Designing a minibinder against an alphaproteobacterial acyl-CoA thioesterase

This site on acyl-CoA thioesterase from Alphaproteobacteria poses a mixed chemical problem. A helix lies beside an exposed strand edge, so a binder has to cover nonpolar side chains, satisfy backbone hydrogen bonds and accommodate nearby charges. All structures and binding outcomes here are computed, not measured.

Target sequence: MNNVVHYKLFDTAINSWLIEAGLLDPLNGSVIGLVVETGCRYHAEAAFPDRITAGIAVERLGGSSVTYEIGLYRNDAQTAFADGRFVHVYVDKASRRPVALPGPWREKLAEICQ

Starting binder, 71 residues: SPRKWVPVHFELAEEEAEDDDDGGLRLVLLVDERRGNKEKMEVVLKSFLRDVRAAGIKAKATVVPSDEAQQ

Backbone model:
Amino acid sequence: MNNVVHYKLFDTAINSWLIEAGLLDPLNGSVIGLVVETGCRYHAEAAFPDRITAGIAVERLGGSSVTYEIGLYRNDAQTAFADGRFVHVYVDKASRRPVALPGPWREKLAEICQ
Amino acid sequence: SPRKWVPVHFELAEEEAEDDDDGGLRLVLLVDERRGNKEKMEVVLKSFLRDVRAAGIKAKATVVPSDEAQQ
Repeated sequence: MNNVVHYKLFDTAINSWLIEAGLLDPLNGSVIGLVVETGCRYHAEAAFPDRITAGIAVERLGGSSVTYEIGLYRNDAQTAFADGRFVHVYVDKASRRPVALPGPWREKLAEICQ
Repeated sequence: SPRKWVPVHFELAEEEAEDDDDGGLRLVLLVDERRGNKEKMEVVLKSFLRDVRAAGIKAKATVVPSDEAQQ
């Protein structure tokens, strides 16, 4: 699987989870996440007819930053074949300056902290 | 070892190449439509398709309601 696909899967996992948690609004929100650090490990390849799913956790909550951990799973496997570690800094969309994570963000992200 | 990761509700599959078809990727994003998240999730879906296609990879994607119907 192409590295661009892995990167976009990790990115998609984070953003889709944030939307479903009621935190991120990519249409009307004033807060956006900037990716400031990434790391990925690939333990095995996924190939046809594999189905790939994801799990997410928060490794660290900072003032304006979140470190996500994402595991990618093939089929019904219980061990991730790839994992990613992404650091986001959340900024005001217009000014691009970091903003403190709002209370609802901190509460919801804390629920998935490791 | 397994982590206490929370499931993210999407599925990606690679399609095998056939005669005149090179195969490709199929992404499904599951969404709870009762929260009005479909339009927001389509932004994520379009970003995935744009970047993957820019890398020369065939891809399809759709946003579907959760099959649990929130059950």

Trial 1. W5I, V8W and R35W change three binder loop residues. Trp5 lies across target strand residues including Gly55 and Tyr73, Val8 touches target Ala13 and pairs backbones with Ala54, and Arg35 hydrogen-bonds to the target's Glu20 backbone. The modelled interface after these mutations is less stable, and they are dropped. The pose shifts: Ile5 reaches only Tyr73, Trp8 moves against the target helix, and Trp35 rests on Glu20. Two backbone bonds to the target strand disappear, perhaps because Trp8 is too bulky, though no mutation is isolated.

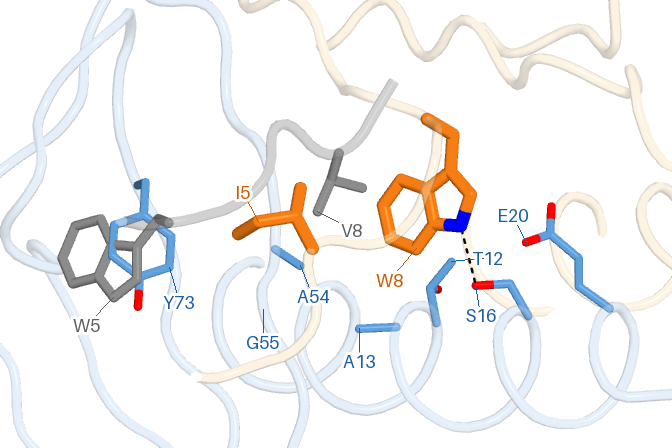
V8W and W5I near target Ala13, Ser16 and Tyr73, with the old binder laid onto the new pose, old side chains gray, new ones orange and target residues blue. These views use one predicted model apiece and draw its polar contacts as dashes; the text counts only contacts that most of the models share.

Trial 2. E11R reverses a charge in the binder's first strand, where Glu11 forms a salt bridge with target Arg51. Given E11R, the binder is predicted to bind worse, so the starting design stays. Arg11 only grazes target Ile52, and binder Val8 loses packing against Ala13, Ala54 and Gly55. That loosening may matter more than the missing salt bridge.

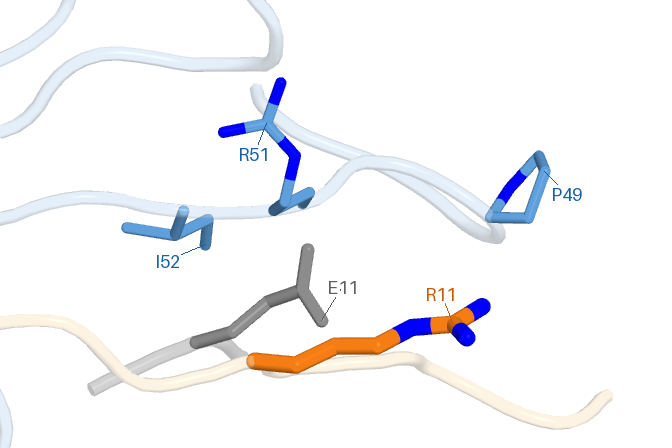
E11R near target Pro49, Arg51 and Ile52.

Trial 3. R35A trims the loop arginine that bonds to the target's Glu20 backbone. Against the target, the R35A form is predicted to perform on a par with the starting design, which is retained. Ala35 makes no lasting contact. Binder His9 gains a hydrogen bond to Glu20 while Asn37 loses one, suggesting interchangeable partners.

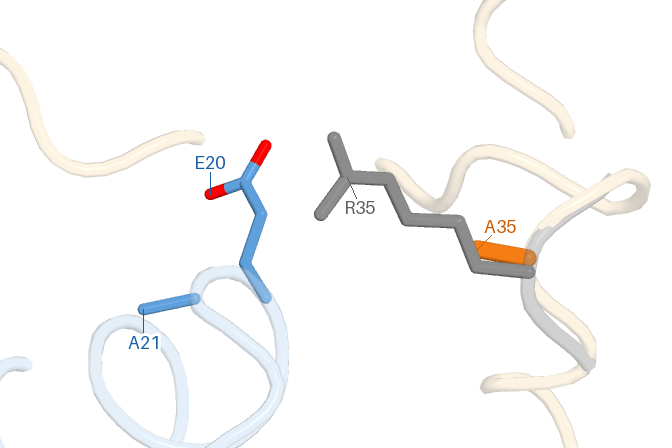
R35A near target Glu20 and Ala21.

Trial 4. F10M replaces a first-strand ring touching target Leu9, Thr12, Ala13, Thr53 and Ala54. As a result, predicted affinity is gained, and F10M is carried forward. Met10 keeps all these contacts except Thr53. Its flexible, nonpolar chain probably fits between the target's helix and strand more easily than a rigid ring.

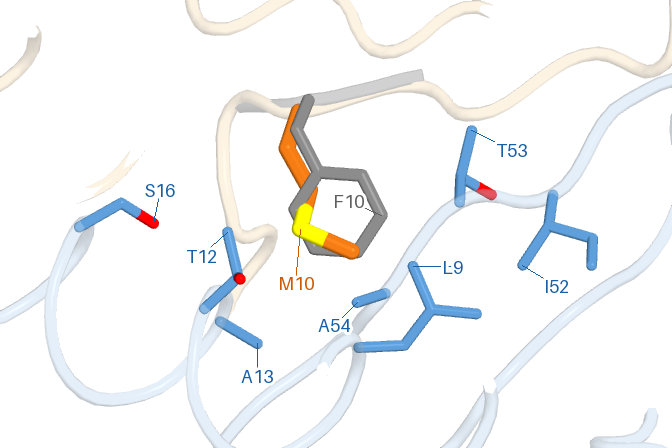
F10M among target Leu9, Thr12, Ala13 and Ala54.

Trial 5. D32S removes a loop charge that only brushes target Glu20. Predicted binding after D32S is on par with that of the best design so far, which remains the F10M form. Ser32 hydrogen-bonds to Glu20 through both backbone and side chain, but such bonds may do little more than replace those to water.

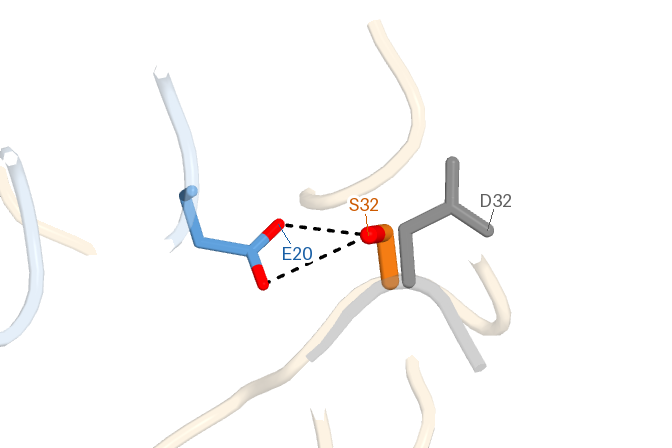
D32S beside target Glu20.

Trial 6. Q70N shortens a residue in the binder's tail that has no persistent target contact. The modelled interface is about as stable as before, and the mutation is not kept. Asn70 also stays clear of the target, which probably explains the result.

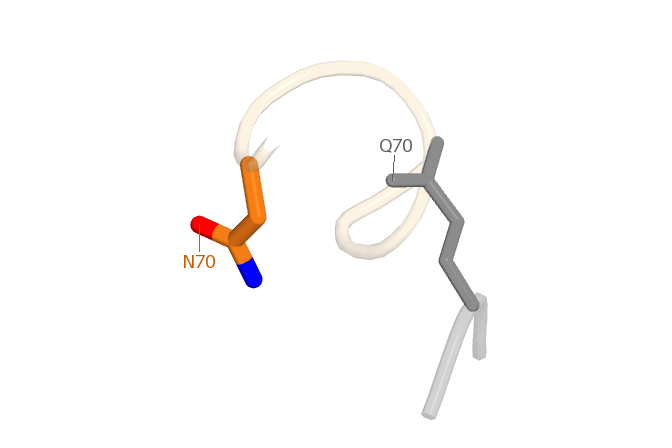
Q70N, with the old binder laid onto the new pose and no target residue near enough to draw.

Trial 7. K4L, E11L and S47A remove three polar side chains. Loop residue Lys4 bonds through its backbone to target Gln114, Glu11 pairs with target Arg51, and helix residue Ser47 bonds to target Lys8. Given these mutations, the binder is expected to bind much the same, and none is kept. Leu4 and Ala47 make only glancing contacts, while Leu11 still leans on Arg51. The lost polar interactions appear dispensable together.

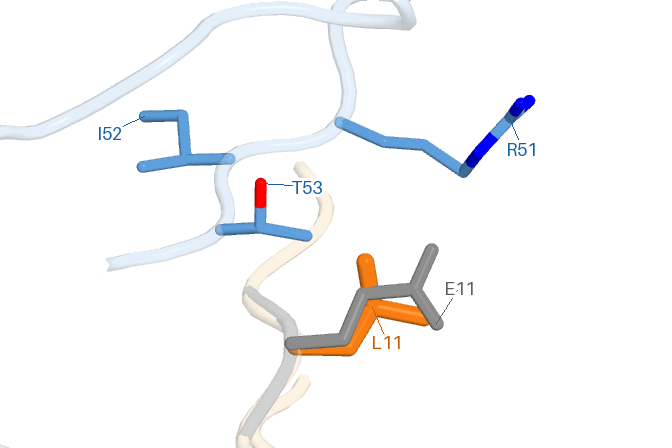
E11L near target Arg51, Ile52 and Thr53.

Trial 8. E11N, D32Q and D51T neutralize three binder acids. Glu11 and helix residue Asp51 form salt bridges with target Arg51 and Lys8 respectively, and Asp32 skims target Glu20. This form is predicted to perform on a par with the best design so far and is set aside. Asn11 hydrogen-bonds to Arg51, Gln32 remains peripheral, and Thr51 rests against Lys8. Neutral contacts may suffice in place of both salt bridges.

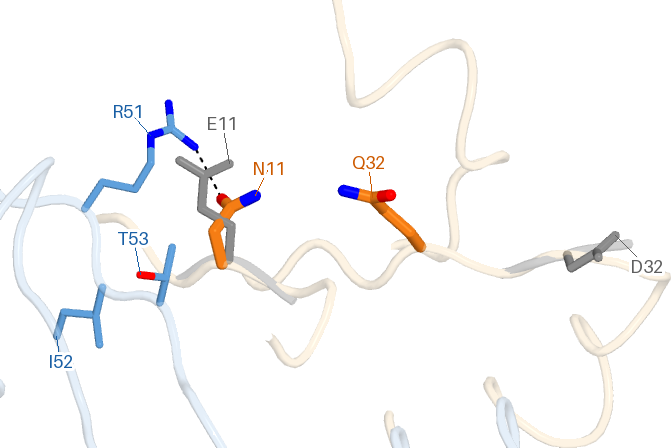
E11N and D32Q, with target Arg51, Ile52 and Thr53.

Trial 9. K4W puts a large ring on the loop residue whose backbone bonds to target Gln114. Predicted affinity is neither gained nor lost, so Lys4 stays. Trp4 makes the same bond, which presumably depends little on the side chain.

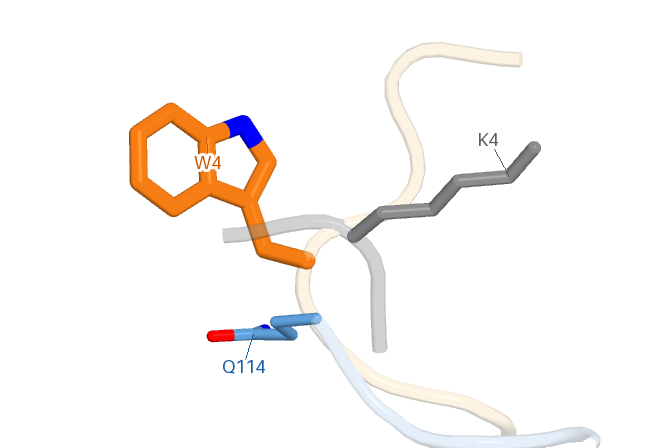
K4W beside target Gln114.

Trial 10. E11R returns, now alongside Met10, replacing a glutamate that touches target Thr53 and pairs with Arg51. Computed binding is on par with that of the best design so far, and Glu11 stays. Arg11 only skims target Ile52 and Thr53, but this time binder Val8 keeps its packing. The salt bridge is lost in both E11R trials, so its loss alone seems not to explain trial 2.

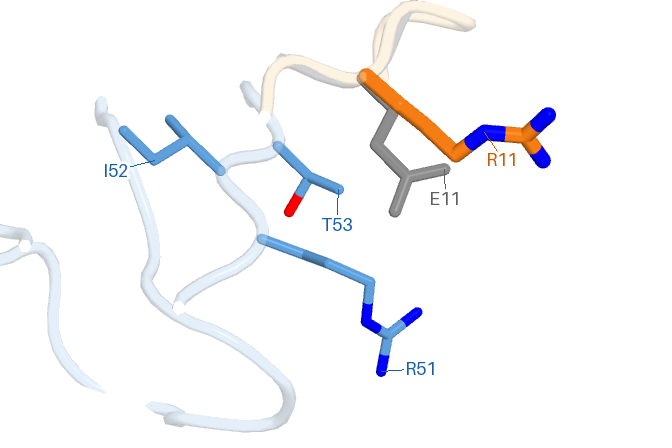
E11R near target Arg51, Ile52 and Thr53.

Trial 11. W5F shrinks the loop ring covering target Gly55 to Ala57, Glu69 to Gly71, and Tyr73. The interface is predicted to be about as stable as before, and Trp5 is retained. Phe5 covers only Gly55 to Ala57, suggesting that an aromatic ring over this stretch is enough.

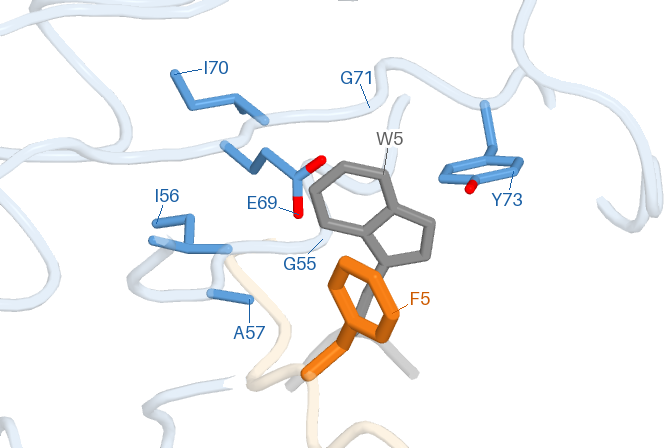
W5F with target Gly55 to Ala57, Glu69 to Gly71, and Tyr73.

Trial 12. E39P changes a binder helix residue in faint contact with target Leu27. Given E39P, the binder is expected to bind no differently, and Glu39 stays. Pro39 is equally peripheral. Proline often disrupts helices, but is probably tolerated here because it sits near the helix's start.

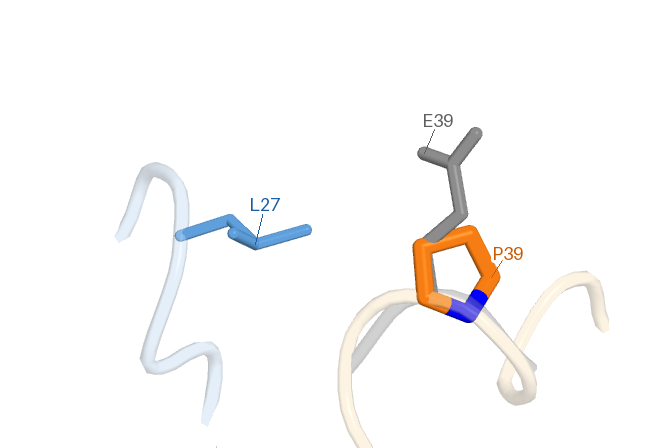
E39P near target Leu27.

Trial 13. L27A, D32N and F48D come together. Binder Leu27, in the second strand, brushes target Thr12, Asp32 brushes target Glu20, and the binder's helical Phe48 presses against target Lys8 and Leu9. This form is predicted to perform far worse than the best design so far and is discarded. It cannot be placed reliably on the target, so its contacts are unknown. Burying an aspartate is a plausible cause, though Ala27 might also weaken the binder's core.

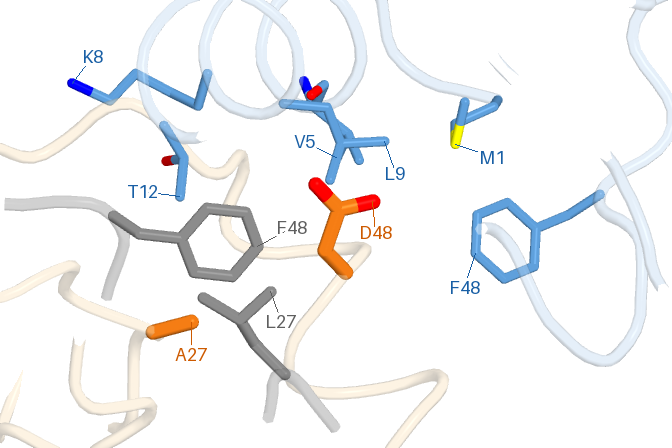
F48D and L27A near target Val5, Lys8, Leu9 and Thr12, with the variant laid onto the earlier design's pose.

Trial 14. R3E, L29R and F48M alter a loop, a strand and the helix. Arg3 forms a salt bridge with target Glu69, Leu29 grazes target Thr12, and binder Phe48 covers target Lys8 and Leu9. As a result, a large amount of predicted affinity is lost, and all three are dropped. Glu3 bonds through its backbone to target Gln114, Arg29 finds no lasting partner, and Met48 reaches only Lys8. The lost Leu9 packing, the charge reversal and a charge replacing leucine could each contribute.

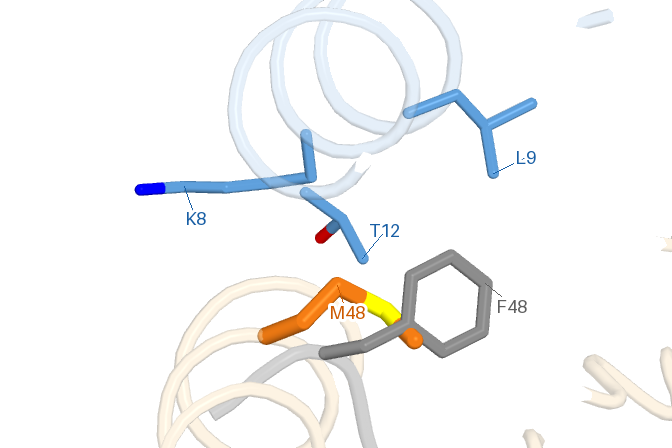
F48M near target Lys8, Leu9 and Thr12.

Trial 15. S47D adds a negative charge where the binder helix hydrogen-bonds to target Lys8. Predicted binding is on par with that of the best design so far, and Ser47 stays. Asp47 hardly reaches Lys8 and forms no salt bridge. As with alanine in trial 7, this position seems to contribute little.

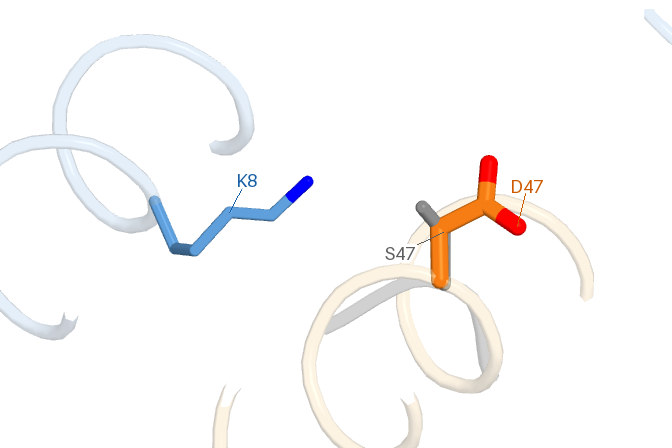
S47D beside target Lys8.

Trial 16. V6P, E14R and N37I change the opening loop, first strand and helix. Val6 pairs backbones with target Ile56 and touches Ile112, Glu14 touches target Phe48 and pairs backbones with Asp50, and Asn37 touches target Ile19. The modelled interface after these mutations is more stable, and all three are kept. Pro6 preserves both contacts, since its carbonyl can still accept a hydrogen bond. Arg14 makes only faint contacts, while Ile37 lies against target Ile19 and Glu20. Binder Lys4 and Trp5 also make new interactions with target Tyr73. A stiffer loop and better nonpolar cover of Ile19 may help, but no single mutation can be credited.

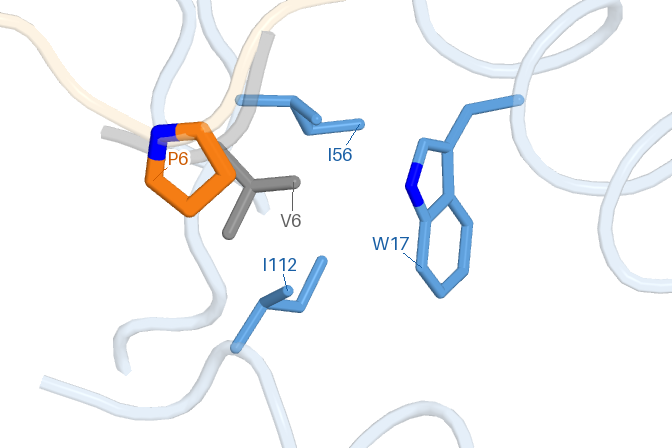
V6P near target Trp17, Ile56 and Ile112.

The best design overall carries V6P, F10M, E14R and N37I. It is predicted to bind better than the starting design, and its interface is modelled with confidence.

Final sequence: SPRKWPPVHMELAREEAEDDDDGGLRLVLLVDERRGIKEKMEVVLKSFLRDVRAAGIKAKATVVPSDEAQQ

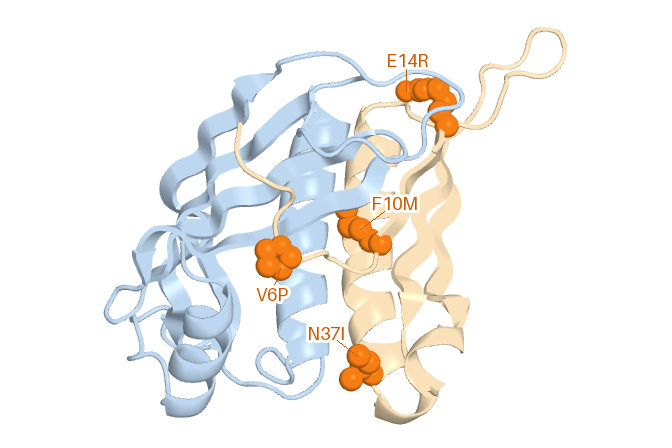
The final complex, with the target pale blue, the binder pale orange and side chains that differ from the start as orange spheres.

The predictions favor a binder whose positions 6, 8 and 12 pair backbones with target Ile56, Ala54 and Ile52, supported by fitted nonpolar side chains. That means an aromatic ring at 5, a compact residue such as valine at 8, and methionine over phenylalanine at 10, the only gain traced to one mutation. Along the target helix, they favor keeping binder Phe48 against Lys8 and Leu9, although it is only ever changed with other residues. Binder Met41 and Val44 also line that helix but are untested. Pro6, Arg14 and Ile37 are favored as a set.

Polar changes at binder positions 32, 47 and 51, or removal of Arg35, can leave predicted binding unchanged, while the effect of arginine at 11 depends on the surrounding sequence. The combinations to avoid are those that disturb the backbone pairing or put charges at nonpolar binder positions such as 29 and 48.